# Substitutions in an antibody Fv against a DUF6968 protein

The target was a DUF6968 domain-containing protein from Hyphomicrobiales.

Target sequence: MVIATRVLKLRGDNAEIPIRIFAPVEAERSWECTFEIGWPQGVQRKRAAGADAVQALEFALRLIGTLLYSSDLHEAGRLMWDQPGRGYGFPVPNTIRDRLIGDDARLL

Starting Fv, numbered sequentially along each chain: VH: QVQLVQSGAEVKKPGASVKVSCKASGYTLTDYYMHWVRQAPGQGLEWMGYIDPYNGKTKYNEKFKGKATMTSDTSASTAYMELSSLRSDDTAVYYCARDGIESVRSFGYWGQGTTVTVSS VL: DIVMTQSPSTLSASVGDRVTITCKASQSLSKPPAWYQQKPGKAPKLLISDTSKLQSGVPSRFSGSGSGTEFTLTISSLQPDDFATYFCQQSSIGIFTFGQGTKLEIK

The predicted pose of the binder on its target:
Amino acid sequence: MVIATRVLKLRGDNAEIPIRIFAPVEAERSWECTFEIGWPQGVQRKRAAGADAVQALEFALRLIGTLLYSSDLHEAGRLMWDQPGRGYGFPVPNTIRDRLIGDDARLL
Amino acid sequence: QVQLVQSGAEVKKPGASVKVSCKASGYTLTDYYMHWVRQAPGQGLEWMGYIDPYNGKTKYNEKFKGKATMTSDTSASTAYMELSSLRSDDTAVYYCARDGIESVRSFGYWGQGTTVTVSS
Amino acid sequence: DIVMTQSPSTLSASVGDRVTITCKASQSLSKPPAWYQQKPGKAPKLLISDTSKLQSGVPSRFSGSGSGTEFTLTISSLQPDDFATYFCQQSSIGIFTFGQGTKLEIK
Repeated sequence: MVIATRVLKLRGDNAEIPIRIFAPVEAERSWECTFEIGWPQGVQRKRAAGADAVQALEFALRLIGTLLYSSDLHEAGRLMWDQPGRGYGFPVPNTIRDRLIGDDARLL
Repeated sequence: QVQLVQSGAEVKKPGASVKVSCKASGYTLTDYYMHWVRQAPGQGLEWMGYIDPYNGKTKYNEKFKGKATMTSDTSASTAYMELSSLRSDDTAVYYCARDGIESVRSFGYWGQGTTVTVSS
Repeated sequence: DIVMTQSPSTLSASVGDRVTITCKASQSLSKPPAWYQQKPGKAPKLLISDTSKLQSGVPSRFSGSGSGTEFTLTISSLQPDDFATYFCQQSSIGIFTFGQGTKLEIK
């Protein structure tokens, strides 16, 4: 079940990059939170695991941020939420905080 | 149709500065980064950096920090690259370039190049 | 920065020959490099993007291959229009690096 969505856009043609987050589910030894990123070349589906549903969700958000900031589209300046250079509203692991831009650098 | 048209050749003395222009047409300048690439005579290609014309943010190859300054003028649909304190080894062809339609990690559109000659 | 090293620096060949130009990366690449052709006095022309796709108007005799640290550009049957200098190029973390070039000459 999708519990949250965010739609990023590409500069130039305004093509949409939907991000879908699914409800965390209990697995045998962990909780798992699945998400999808709708890249132009195809949907990327990943999951994060945590000790409970909250931690699985938190780690999923950080993994989304990591994938966005490590993407070719980010490096080329083509990826935006509402305006170029403002960030995407997803956190990242502390080890890559220096990659955050715009509002992400100020607020996350 | 995307086109990048650069300013004409320049001959300068050591210590002077030069500002190369790159006029973009066929797309909105503020939608894409503009890159600059250098080619010394008989040599290969060397990436200098880029500017985001939307907000003026730049990234420079470490080699060119303090030498090159990249700017833009949205109303003129034009990017600029200025070289300061020119030396004879700054003699080169300077290209502006933009990423391609299918790949953002390669340069699909190039200006015709601007030859800068620095001679005493 | 990732260093791109091309070989050979100069290649002499005849029309109709199959030629191969090699580009080595100092670190493993997640995507293949782009390839450019440049003729004297002209801007570089993108032949093959980092998705290994031939650019529009590029003849099918050009192909790119390789993975990890070693990549090749192949021209299956050399034509007179193909005598030029060729460059590979990678991008990582918003930093772009080119190989030093391979000049392809008439034998």

All structures and binding changes described here were computed predictions, and none was measured.

1. Binding with heavy Thr30Arg, in CDR-H1, was predicted to hold. Threonine and arginine both hydrogen-bonded to target Arg11 through the backbone, which probably explains why the side chain mattered little. The starting design remained the baseline.

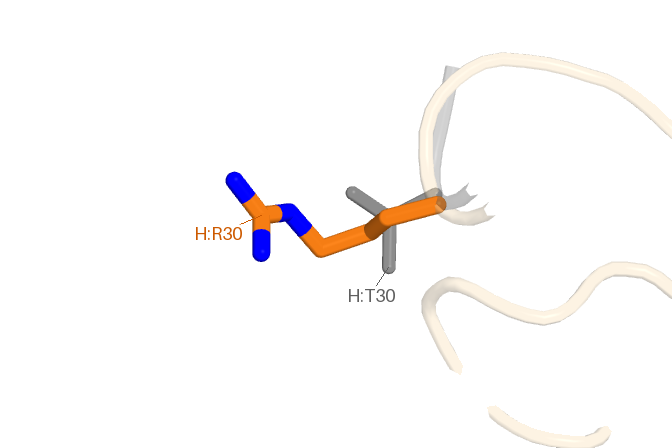
Heavy Thr30Arg, with the old side chain gray and the new one orange; target residues are blue in these close-ups, though none is near enough to appear here. Only one of the repeated predictions is pictured each time, with dashes for its possible hydrogen bonds; the text follows the consensus of the predictions, so the two can differ.

2. The candidate with heavy Lys57Gln and light Ile93Arg had a predicted affinity about level with the baseline. Heavy position 57, in CDR-H2, made no consistent contact in either form. In CDR-L3, the isoleucine had only grazed target Glu75, whereas the arginine made a backbone hydrogen bond to it but brought a positive charge near target Arg99. Those effects may have cancelled, and neither substitution was kept.

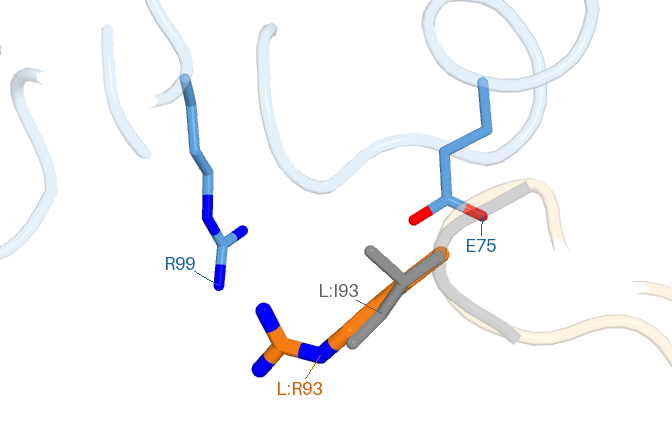
Light Ile93Arg with target Glu75 and Arg99.

3. Heavy Asp31Ile with heavy Arg105Trp sent predicted binding far below the baseline. In CDR-H1, Asp31 had rested against target Gly12, while Arg105 in CDR-H3 had packed against target Asp72 and formed a salt bridge with it. The candidate could not be placed reliably on the target and was dropped. Losing the charge pair is a plausible cause, although neither substitution was tested alone.

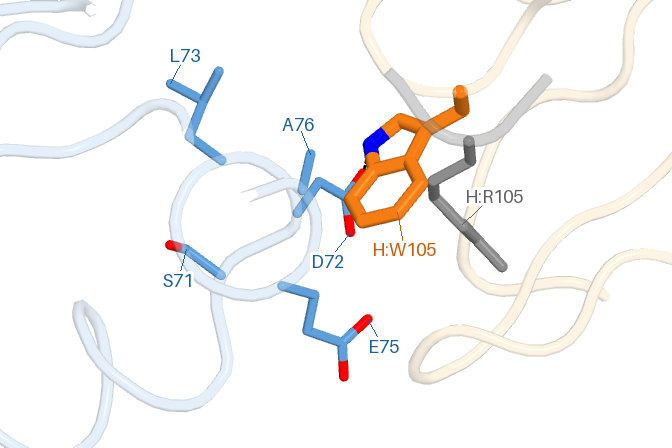
Heavy Arg105Trp with target Ser71, Asp72, Leu73, Glu75 and Ala76.

4. The light Ile93Lys substitution left modelled affinity essentially unchanged. Like arginine, lysine gained a backbone hydrogen bond to target Glu75 while approaching the like charge of target Arg99. Heavy Tyr32 also lost contact with target Gly12, at no evident net cost. The baseline stood.

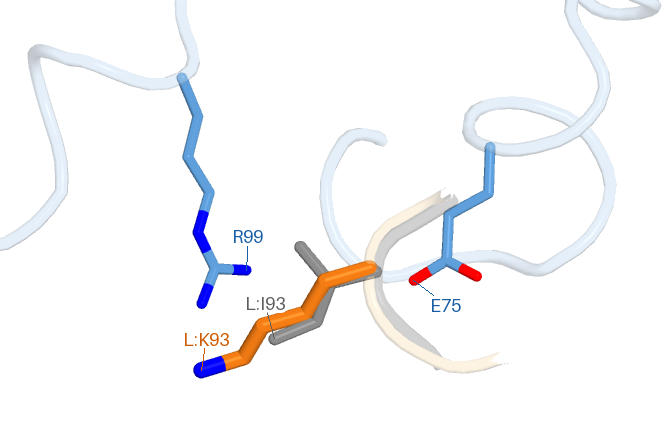
Light Ile93Lys with target Glu75 and Arg99.

5. With heavy Asp31Gly and heavy Tyr33Val, the binder was predicted to underperform the baseline by a wide margin. Asp31 had touched target Gly12, and Tyr33, also in CDR-H1, had lain against target Ala76 and Gly77. No dependable binding geometry emerged, and the pair was discarded. Valine may be too short to cover that patch, and glycine may have loosened the loop.

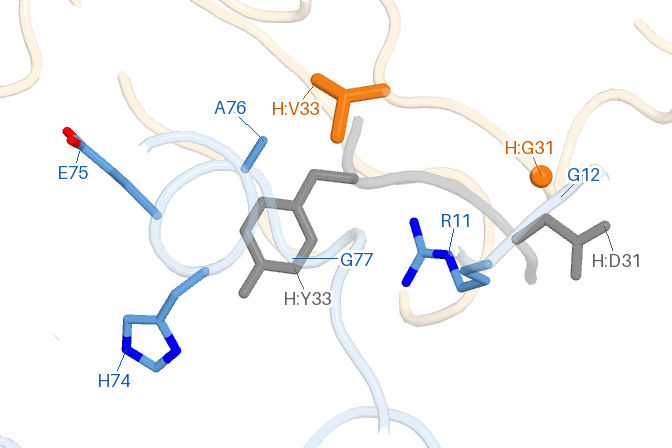
Heavy Tyr33Val and Asp31Gly with target Arg11, Gly12 and His74 through Gly77.

6. Binding with heavy Val104Leu, in CDR-H3, was expected to stay about the same. Valine had contacted target Asp72, Leu73, Ala76 and Arg78, and leucine retained all but Arg78. The site appeared to accept either aliphatic side chain, and valine stayed.

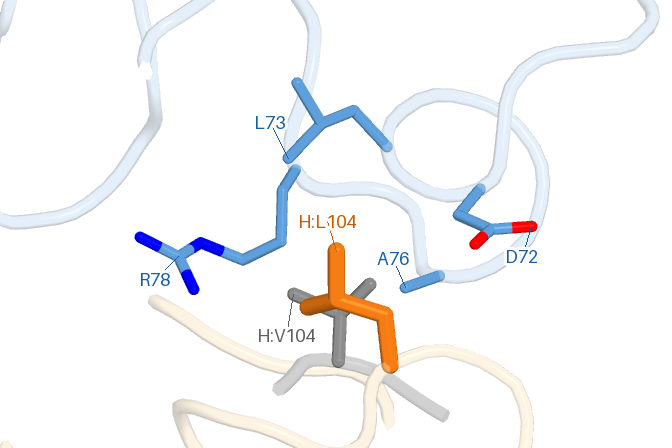
Heavy Val104Leu with target Asp72, Leu73, Ala76 and Arg78.

7. The computed affinity of the candidate with heavy Tyr32Trp and heavy Asp52Glu sank far below the baseline. Tyr32 had packed against target Gly12 and Arg78, and Asp52 in CDR-H2 had formed a salt bridge with target Arg11. The new complex was too uncertain for its contacts to be read. Glutamate preserves the charge, so its extra length, the bulk of the tryptophan, or both may have been responsible. Neither was retained.

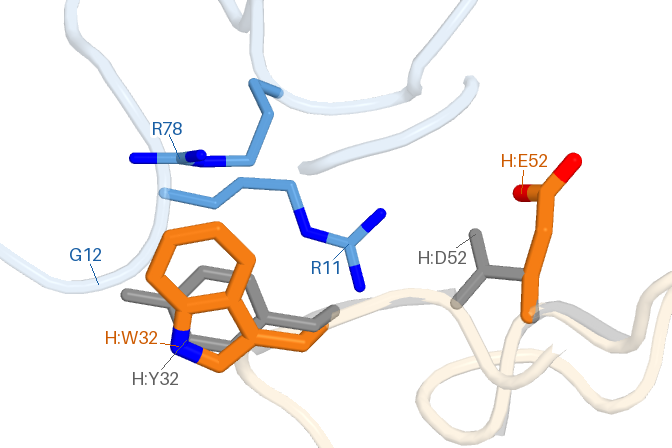
Heavy Tyr32Trp and Asp52Glu, laid onto the baseline pose, with target Arg11, Gly12 and Arg78.

8. Heavy Tyr32Phe with heavy Gly108Ala moved predicted binding up from the baseline. Phe32 kept the ring against target Arg78 but no longer touched target Gly12, and light Lys31 in CDR-L1 added packing to its salt bridge with target Asp72. Heavy position 108, in CDR-H3, had no persistent contact before or after. Alanine might have stiffened that loop, but the contacts did not clearly explain the gain, and it cannot be assigned to either substitution. Both entered the baseline.

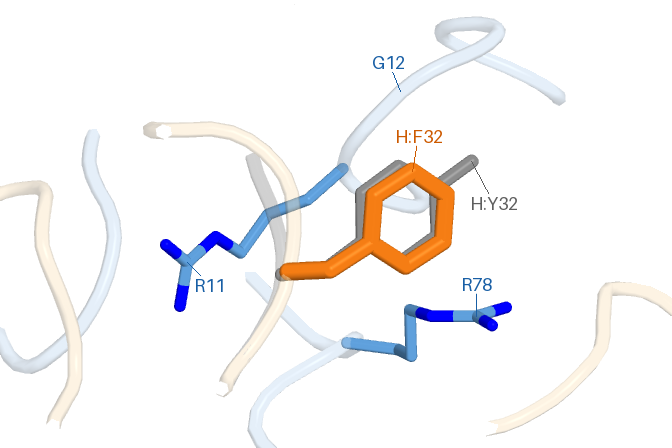
Heavy Tyr32Phe with target Arg11, Gly12 and Arg78.

9. The heavy Asp99Leu substitution, in CDR-H3, greatly boosted predicted affinity. It exchanged a salt bridge to target Arg78 for packing against target Ala76. Heavy Gly100 lost its backbone hydrogen bond to target Arg78, while light Lys31 gained a salt bridge to target Glu75. Stripping water from a carboxylate is costly, and the original ion pair may not have repaid that cost, whereas leucine suits an alanine methyl group. This candidate became the baseline.

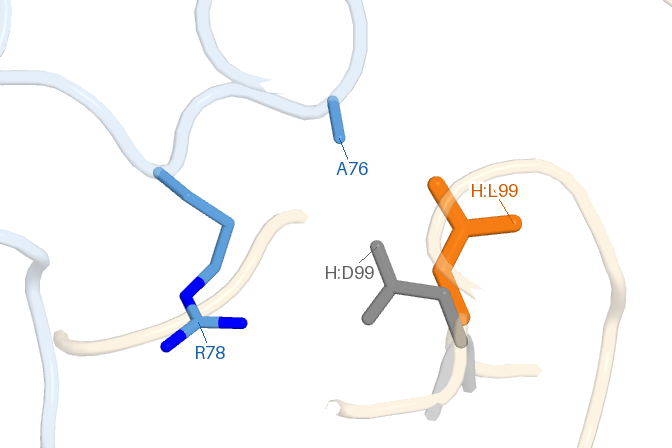
Heavy Asp99Leu with target Ala76 and Arg78.

10. With heavy Tyr33Gln, the binder was predicted to underperform the new baseline. Glutamine still touched target Ala76 and hydrogen-bonded to the backbone of target Glu75 and Ala76, but gave up target Gly77. Elsewhere, heavy Phe32 reached target Gly12 and heavy Ile101 made a backbone hydrogen bond to target Arg78, while light Lys31 lost its bridge to target Glu75. The added polar contacts apparently could not replace a broad aromatic face, and tyrosine stayed.

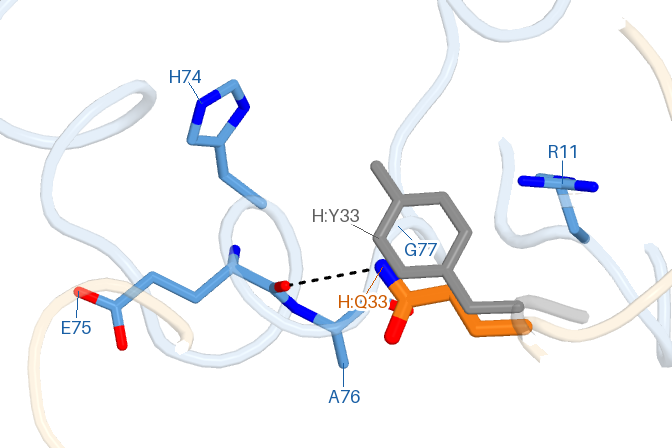
Heavy Tyr33Gln with target Arg11 and His74 through Gly77.

11. Modelled binding with heavy Leu99Gly worsened sharply. Glycine lost the leucine's hold on target Ala76, although heavy Val104 picked up a contact there. Light Lys31 stopped packing against target Asp72, and light Asp50 came close to that like charge. This suggested that leucine contributed nonpolar bulk of its own, beyond removing a charge, though glycine's flexibility may also have hurt. Leucine was retained.

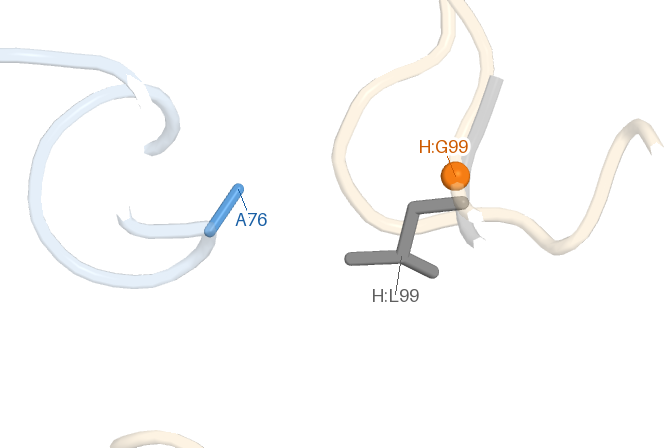
Heavy Leu99Gly with target Ala76.

12. The candidate with heavy Leu99Phe and light Ser92Tyr had a predicted affinity far below the baseline. Phenylalanine still reached target Ala76, while the tyrosine in CDR-L3 lost the serine's glancing contact with target Glu75. That glutamate paired with heavy Arg105 in place of light Lys31, and light Asp50 again approached target Asp72. Either larger ring could have disturbed this arrangement of charges, and both were set aside.

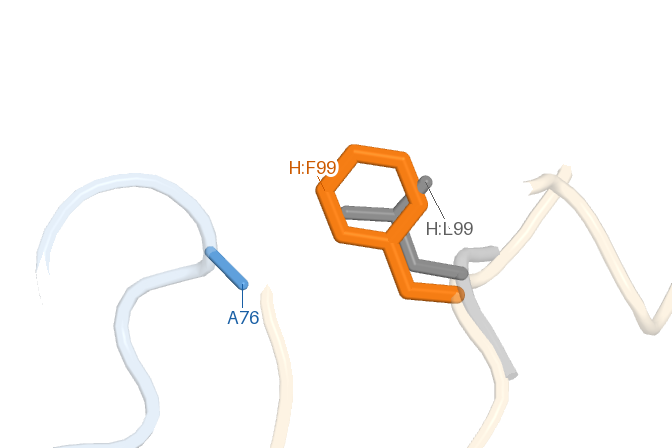
Heavy Leu99Phe with target Ala76.

13. Heavy Tyr54Gln with light Ile93Tyr brought computed binding down from the baseline. In CDR-H2, glutamine preserved the packing against target Pro84 but traded a hydrogen bond to target Gln83 for one to target Arg11. Light Tyr93 lay against target Arg99 and lacked the backbone hydrogen bond to target Glu75 that isoleucine made in this baseline. Either exchange could account for the decline, and neither was carried forward.

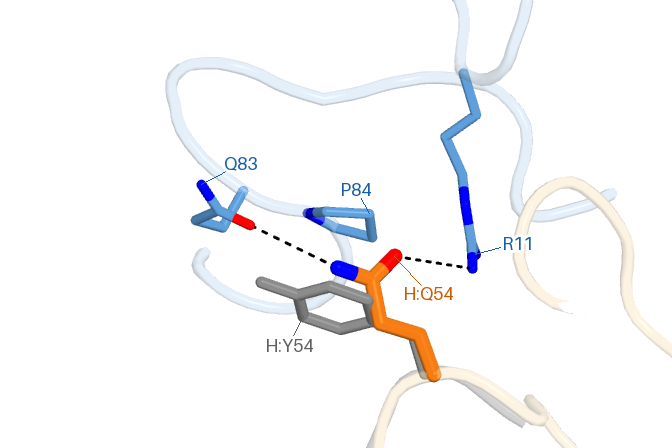
Heavy Tyr54Gln with target Arg11, Gln83 and Pro84.

14. The heavy Tyr33Phe and light Lys31Tyr substitutions severely compromised predicted affinity. Tyr33 had covered target Ala76 and Gly77, and Lys31 had bridged target Asp72 and Glu75; the candidate had no trustworthy placement. Since phenylalanine preserves the ring, removing the positive charge between two acids seemed the likelier cause, though it was not isolated. The baseline was unchanged.

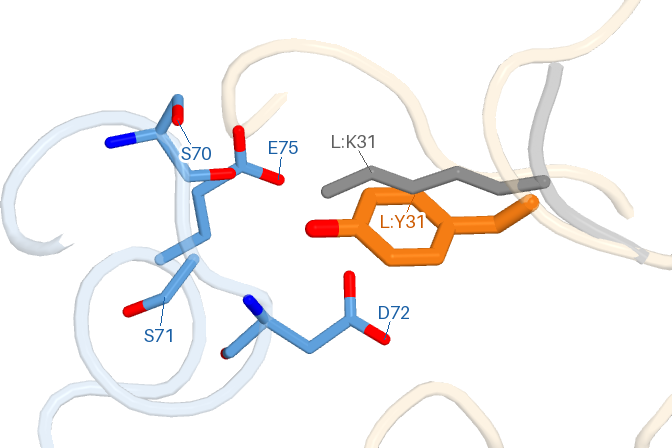
Light Lys31Tyr, laid onto the baseline pose, with target Ser70, Ser71, Asp72 and Glu75.

15. Binding with heavy Asp52Gln was predicted to worsen greatly. Aspartate had paired with target Arg11, and with the longer, neutral glutamine no well-defined complex emerged. Because this substitution came alone, it pointed to a need for a short acidic side chain here. Aspartate stayed.

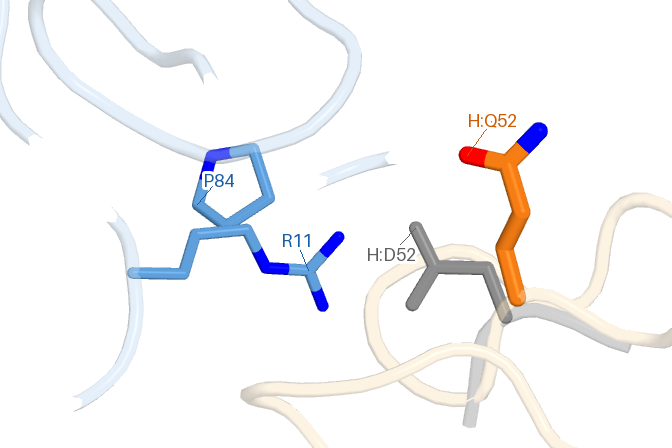
Heavy Asp52Gln, laid onto the baseline pose, with target Arg11 and Pro84.

16. With heavy Tyr33Trp and heavy Ile101Val, the binder was predicted to outperform the baseline. Tryptophan kept the packing against target Ala76 and Gly77 and extended it to target Glu75. In CDR-H3, valine only brushed target Arg78, as isoleucine had. The wider aromatic face over the end of the target helix offered a reasonable explanation, although a contribution from valine could not be excluded. Both were kept.

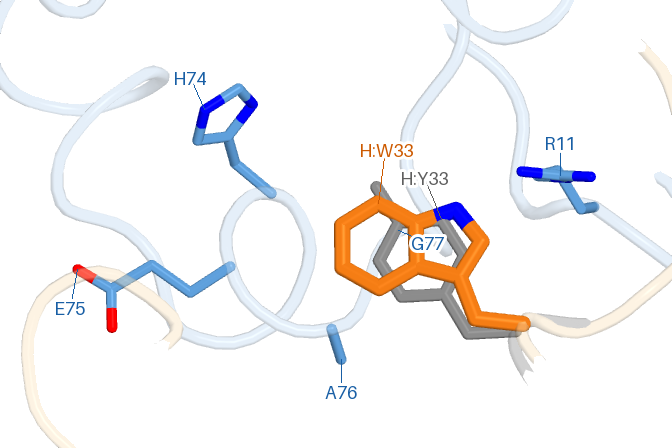
Heavy Tyr33Trp with target Arg11 and His74 through Gly77.

Candidate 16 was the best overall, with a confidently modelled interface and far better predicted binding than the start. It carried heavy Tyr32Phe, Tyr33Trp, Asp99Leu, Ile101Val and Gly108Ala, with the light chain unchanged.

Final Fv: VH: QVQLVQSGAEVKKPGASVKVSCKASGYTLTDFWMHWVRQAPGQGLEWMGYIDPYNGKTKYNEKFKGKATMTSDTSASTAYMELSSLRSDDTAVYYCARLGVESVRSFAYWGQGTTVTVSS VL: DIVMTQSPSTLSASVGDRVTITCKASQSLSKPPAWYQQKPGKAPKLLISDTSKLQSGVPSRFSGSGSGTEFTLTISSLQPDDFATYFCQQSSIGIFTFGQGTKLEIK

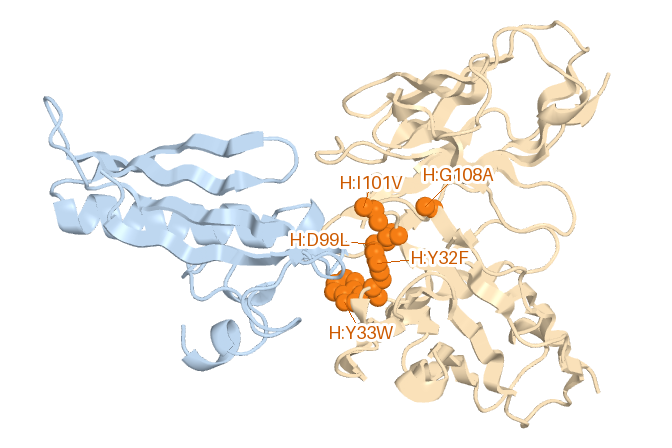
The final complex, with the target pale blue, the binder pale orange and the side chains that differ from the start as orange spheres.

Against this target, the predictions favored nonpolar packing around target Ala76, flanked by complementary charges. The packing came from a broad aromatic ring at heavy 33 and leucine at heavy 99, with heavy Phe32 against target Arg78 and heavy Tyr54 against target Pro84. Among the charge pairs, heavy Asp52 with target Arg11 had the most direct support. Light Lys31 facing target Asp72 and Glu75, and heavy Arg105 facing target Asp72, also appeared worth preserving, though that evidence came from paired substitutions.

Heavy positions 30, 57 and 104 tolerated the alternatives tried, and a positive charge at light 93 brought no predicted benefit. The predictions argued against aspartate or glycine at heavy 99, giving up the ring at heavy 33, neutralizing the flanking charges, and introducing bulky rings together at heavy 99 and light 92.